The target is a galactose mutarotase-like enzyme from Rhodobacterales, or possibly one domain of it. Its site consists mostly of loops, with a few strand residues, and faces a helical minibinder of 65 residues.

Target sequence: MPDMPRAARHRLPDMVGDLRQLASVQRIALRDGPDAGQPLIAFSTGGGLTFDVKENASLDIRSLHYRGIPVGWRHPAGDQHNRERALTGFLVTCGLENVRAPRDGMAQHGTLALSPVRLTGLGEDWDAAVPHLHVTGEITHPMPCGAVLRLRRRLSAPIGGASLMIEDEVTNVSALPAEMMILYHLNFGFPLAAPGCEVRLGADRLMGIDAAGDKPPPSTPDVPHCRETHGAAITLHRPPLGSWPGIGARLTTRGDTLPYIQTWRDARPARNILALEPVNCDLRPNGTSGPGTRLAPGATWHSSLTLSFD

Starting binder: SVSEFERIKERAREAFESMGGADEDEIAQAANLAYEADFDEEDVVKNAPEILEKVRAQRERERRR

Predicted complex (target, then binder):
Amino acid sequence: MPDMPRAARHRLPDMVGDLRQLASVQRIALRDGPDAGQPLIAFSTGGGLTFDVKENASLDIRSLHYRGIPVGWRHPAGDQHNRERALTGFLVTCGLENVRAPRDGMAQHGTLALSPVRLTGLGEDWDAAVPHLHVTGEITHPMPCGAVLRLRRRLSAPIGGASLMIEDEVTNVSALPAEMMILYHLNFGFPLAAPGCEVRLGADRLMGIDAAGDKPPPSTPDVPHCRETHGAAITLHRPPLGSWPGIGARLTTRGDTLPYIQTWRDARPARNILALEPVNCDLRPNGTSGPGTRLAPGATWHSSLTLSFD
Amino acid sequence: SVSEFERIKERAREAFESMGGADEDEIAQAANLAYEADFDEEDVVKNAPEILEKVRAQRERERRR
């Protein structure tokens, strides 16, 4: 199907009972458990990628699977609708007033995560030059300084493909200047976070997961490490592991607006997180961030992230 | 919370004093690591050697950046 010529696509209705059997975007809600009632937007690309977007919590990503293999991580306490659980799931978007350590009365990673969303559109566009699935929404984010930022997010995924794109637009819609910080906390879990897993920035090895041997598990996470990307892609590769096939992920970002990649590892039992974190600001020696991106009144900041699997 | 972070930070400072001390950047990073780990003050004490070791290892890695 992904290789079908454009002219042959008009024959797809003869081949199926419903185009949505091939690929779809559906609004759903969880019915029980710690996340009962959580509204989600379920994406199925038809090319092996499925993921659930949190409809009314920043349009972050709860879970993601490639060819049935889970990619993300989930906190033991579930994805509760409160700020103590903001880091659970595959993508948590942090900001916009602060990322990393608390500062100037601002909480760790700010208050963007779990923000209510005005949903502005979703669906399947079979007729586009590249058929795709999409969702769009916006968030109004008051800043401690008195400025007001508006985040508009579009998530999209090619039909028949194994990739997704996040395009964000942050506009200062107020008369006061603002310093904006944003960090995309992508949480990879088991079975990707397993021995043999390796992360590279271009050709440069950033980190990996070695066999534990006889060493006891750590009792703390690692301190994060931050690098400038200089436009290079970030790749994650895990070789075959028992019955799980080898799997790769490739992350590309708009390097002029997201110049840094942060990596973080928590190897504690019941965590086992490997995080890749595009971010617009550097890590300082004391764990705080800065400087961020200054947005004059009316100014707009743009980002894009593409995540693909093979 | 911010106040919980400051309590964790002060506890780390106290624990490190009994281990030969640490500078302010090390203490701040230790507090951030402990806070991300969901540690209470007792956890900070129990894990102080591992916390300081990791903070110092990362500091060395940053010097090579």

Every binding effect and structure described here is predicted by computation, not measured. Each variant is made from, and compared with, the best design so far, called the incumbent. Residues mentioned with numbers up to 65 are the binder's, and higher numbers are the target's.

## Variant 1

What does Q29Y do in the binder's second helix?

Prediction: The variant is predicted to bind much more weakly. Glutamine rests against target N286 and G287, and tyrosine keeps both while reaching V223 and P285. Binder D25 and L33, however, lose their contacts with P285 and T220, respectively. The bulky ring may unsettle this helix, despite new bonds to target R85 elsewhere.

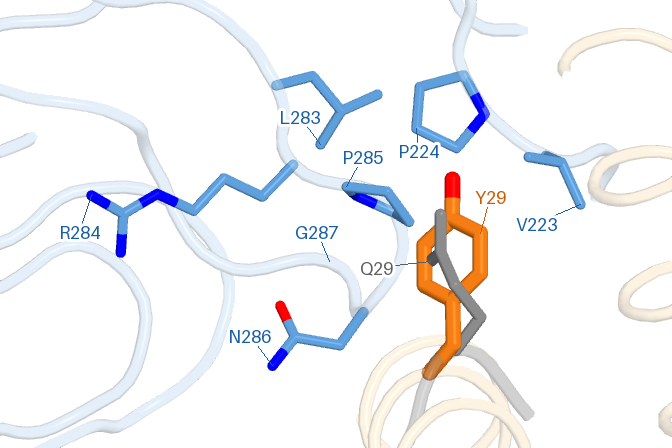
Q29Y near target V223 and P285 to G287, with the old side chain gray, the new one orange and target residues blue. Throughout, dashed lines are the polar contacts of just the one model drawn; the description keeps to bonds found in a majority of the models.

## Variant 2

How does E50T fare in the third helix?

Prediction: It is expected to hurt. Glutamate hydrogen-bonds to the backbones and side chains of target S219 and T220. Threonine only grazes T220, probably being too short to maintain that network.

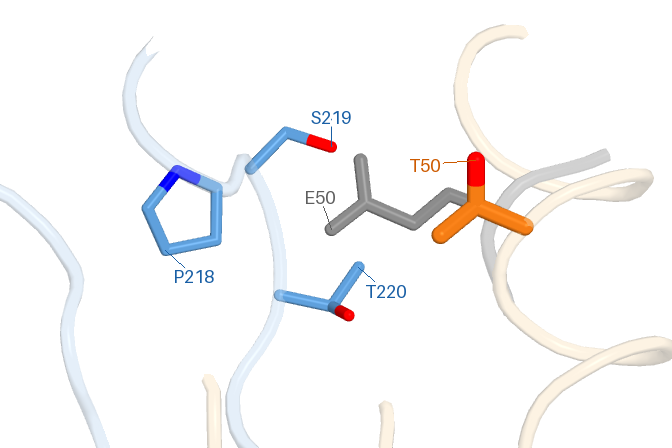
E50T beside target P218, S219 and T220.

## Variant 3

What happens when F5L, in the first helix, accompanies E50F?

Prediction: The pair is predicted to be very damaging. Leucine preserves the contact with target P102. Phenylalanine at 50 lies against T220 but cannot make glutamate's hydrogen bonds, and the second helix loses some packing. The missing bonds are a plausible cause, though neither edit is tested alone.

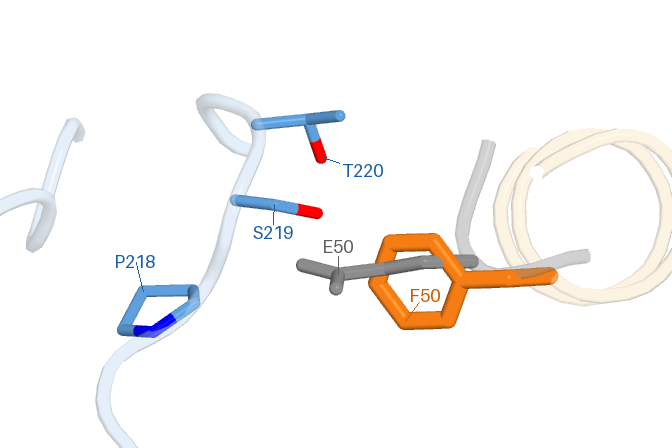
E50F with target P218, S219 and T220.

## Variant 4

Does K54R, in the third helix, change binding?

Prediction: This variant is predicted to bind more weakly. Arginine retains the salt bridge to target D222 and the hydrogen bond to T220's side chain, but drops the bond to its backbone. Binder E50 also lets go of T220, suggesting that the larger group disturbs its neighbor.

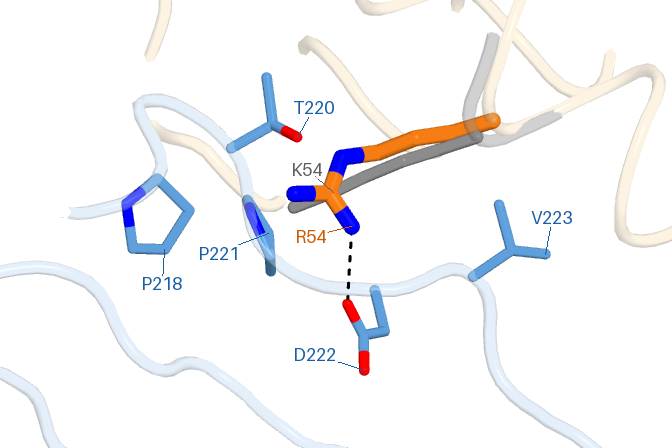
K54R near target T220, P221 and D222.

## Variant 5

What follows from Q58H, a turn further along?

Prediction: The edit is expected to help, and the variant becomes the incumbent. Histidine stays against target V223 while giving up glutamine's hydrogen bonds to P224 and H225. Elsewhere, binder E4 gains a salt bridge to R85, and K54 a bond to P221's backbone. The local contacts alone do not explain the improvement.

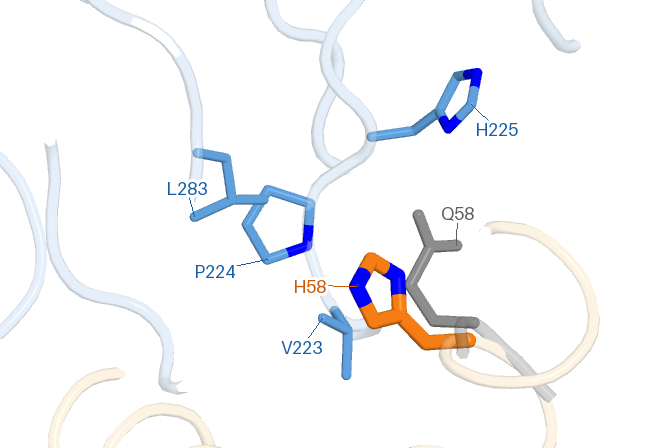
Q58H alongside target V223, P224 and H225.

## Variant 6

How do E50G and R61L, both in the third helix, affect the design?

Prediction: Together they are predicted to be damaging. Glycine has no side chain to bond with target S219 and T220, and leucine loses arginine's contact with H225. The salt bridge from binder R65 to D282 also disappears. Either edit could contribute, although the result fits the earlier replacements of E50.

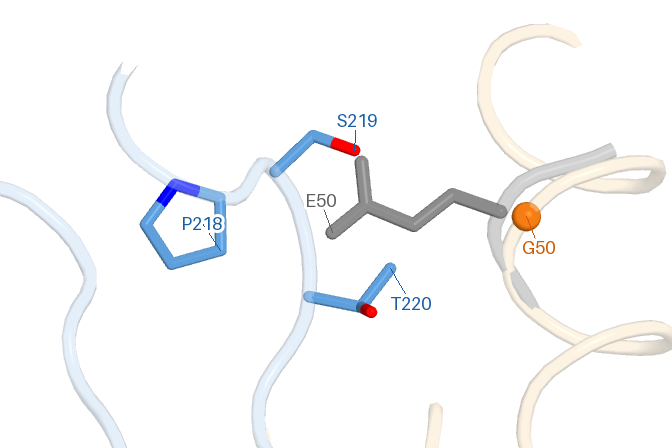
E50G next to target P218, S219 and T220.

## Variant 7

What is the effect of A28N in the second helix?

Prediction: The variant is predicted to bind more tightly, so A28N joins Q58H in the incumbent. Alanine simply touches target N286, whereas asparagine also hydrogen-bonds to its backbone. Binder D25 and Q29 gain contacts with N286 too, so the new amide may help seat the helix on this loop.

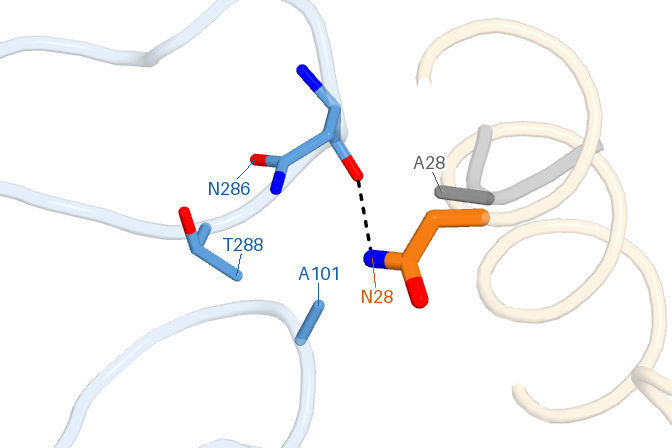
A28N with target A101, N286 and T288.

## Variant 8

What about L33T in the second helix together with R61T?

Prediction: The edits are predicted to be tolerated, and the incumbent stands. Threonine at 33 keeps leucine's contact with target P221 but loses T220, which binder I51 now meets. Threonine at 61 only brushes H225, where arginine had rested. Neither long side chain appears essential.

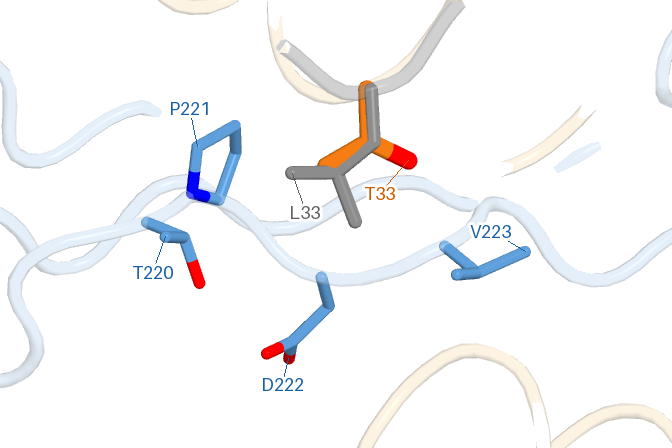
L33T beside target T220 to V223.

## Variant 9

Does N32Q, in the second helix, make a difference?

Prediction: Binding is expected to stay about the same, and the edit is not kept. Both amides sit against target A101 and hydrogen-bond to Q108, so the extra length seems to add little.

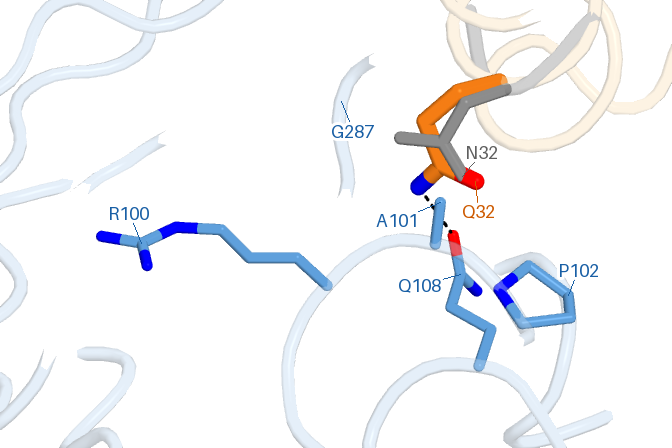
N32Q near target A101 and Q108.

## Variant 10

How does the design respond to N47H in the third helix?

Prediction: The edit is predicted to be neutral and is left behind. Asparagine skims target S219 and T220, while histidine settles against S219. That small gain in packing apparently counts for little.

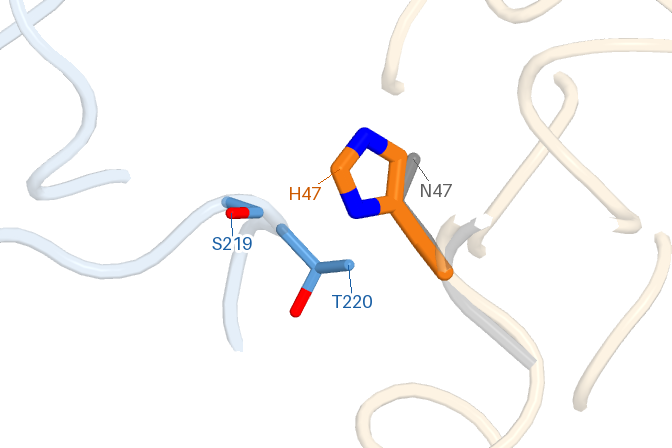
N47H with target S219 and T220.

## Variant 11

What does R65W do at the binder's C terminus?

Prediction: It is expected to hurt. Arginine forms a salt bridge with target D282, whereas tryptophan leans on R227. The charge pair seems worth more than this packing, even with an added hydrogen bond from binder E62 to H225.

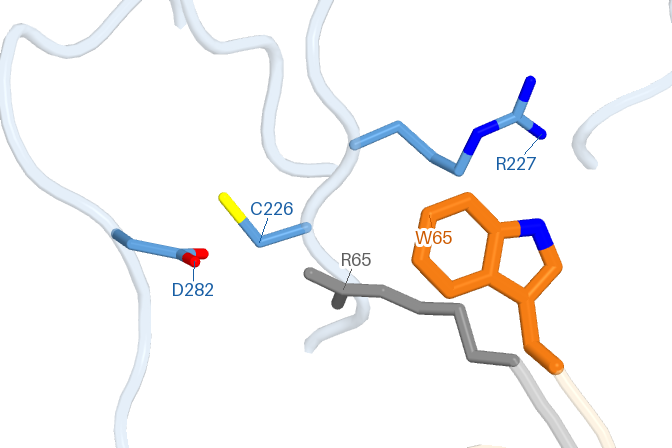
R65W near target C226, R227 and D282.

## Variant 12

What comes of D38Q, in the loop after the second helix?

Prediction: Little change in binding is predicted, so the incumbent remains. Aspartate has no lasting contact with the target. The longer glutamine hydrogen-bonds to H75 and R271 and touches R85, yet these additions bring no clear benefit.

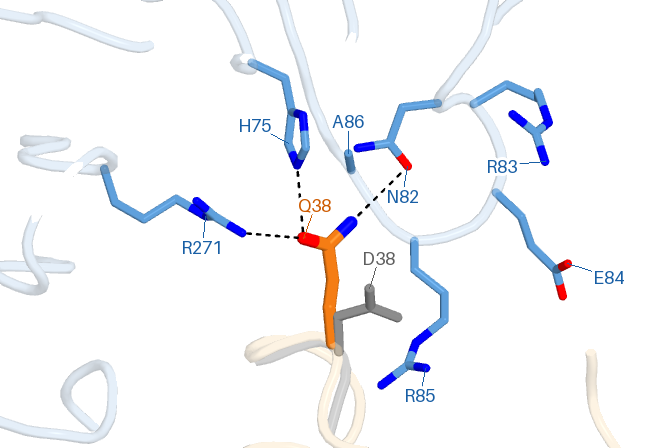
D38Q with target H75, R85 and R271.

## Variant 13

How does I8L, in the first helix, fare alongside D38E?

Prediction: The pair is predicted to be advantageous, and both edits enter the incumbent. Neither original residue engages the target consistently. Leucine just grazes R85, while glutamate rests against H75, hydrogen-bonds to it and forms a salt bridge with R271. Glutamate combines glutamine's reach with aspartate's charge, which could explain the gain, but a contribution from I8L cannot be excluded.

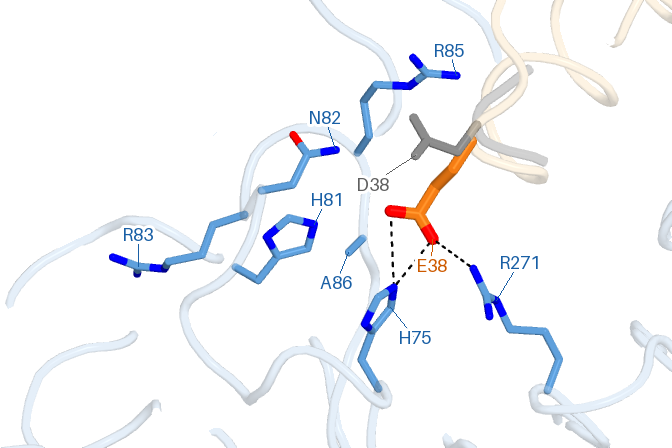
D38E with target H75, R85 and R271.

## Variant 14

What results from A30G and L33V in the second helix?

Prediction: They are predicted to be tolerated, but are not carried forward. Position 30 has no stable target contact with either residue. Valine, like threonine before it, holds target P221 and loses T220, again suggesting that leucine's extra reach is dispensable.

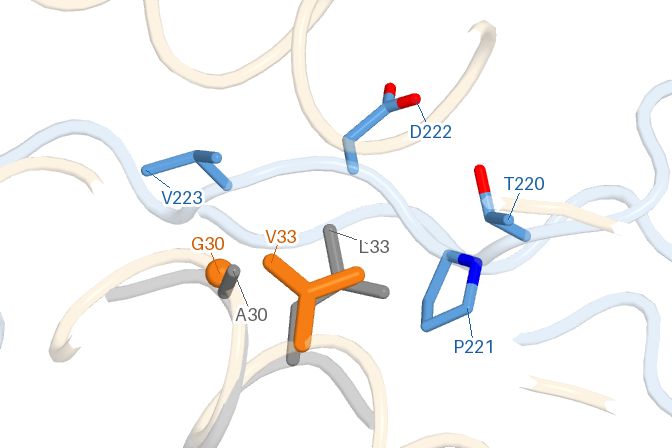
L33V and A30G near target T220 to V223.

## Variant 15

Do N32V and E36N, in that same helix, alter binding?

Prediction: No appreciable change is expected, and the incumbent stays. Valine keeps the contact with target A101 but cannot hydrogen-bond to Q108. Asparagine at 36 makes a bond to Q108, where glutamate had only glancing contacts, so one edit may offset the other. Binder N47 and E50 also lose bonds to S219's side chain.

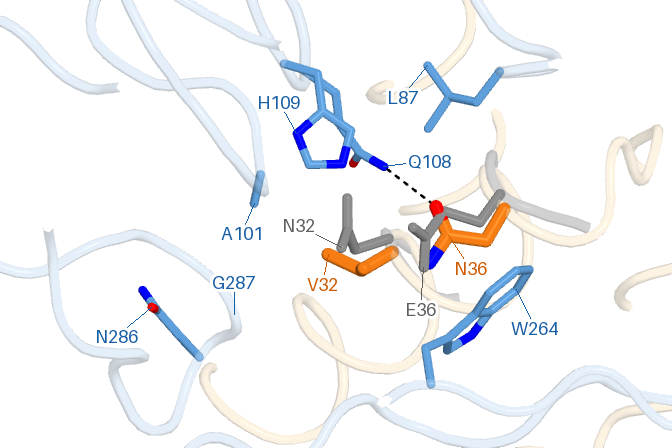
N32V and E36N with target A101, Q108 and H109.

## What this target wants

The best design overall comes from variant 13 and carries I8L, A28N, D38E and Q58H. It is predicted to bind much more tightly than the start, and its interface is modelled with confidence.

Final binder: SVSEFERLKERAREAFESMGGADEDEINQAANLAYEAEFDEEDVVKNAPEILEKVRAHRERERRR

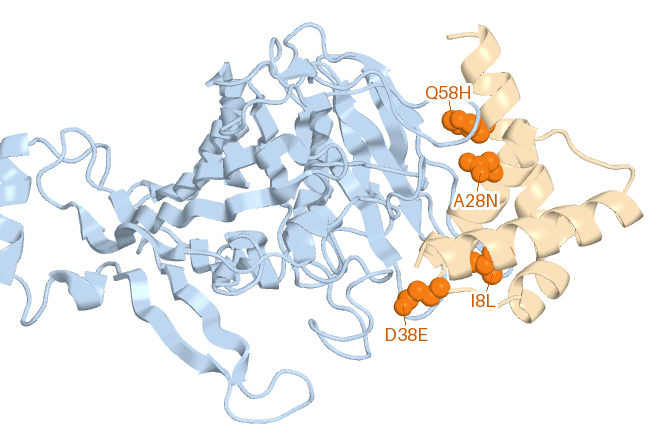
The final complex, with the target pale blue, the binder pale orange and side chains that differ from the start as orange spheres.

The predictions favor a polar grip on the target loop from S219 to D222, supplied by glutamate at binder position 50 and lysine at 54. They also favor histidine at 58 against V223, arginine at 65 opposite D282, and asparagine at 28 for the backbone of N286. Glutamate at 38 appears to suit H75 and R271, though it is tested only with leucine at 8.

Positions 32, 33, 36 and 47 accept the substitutions tried, some only as paired edits, without predicted gain. The predictions argue against tyrosine at 29, replacing E50, arginine at 54 and trading the terminal salt bridge for aromatic packing.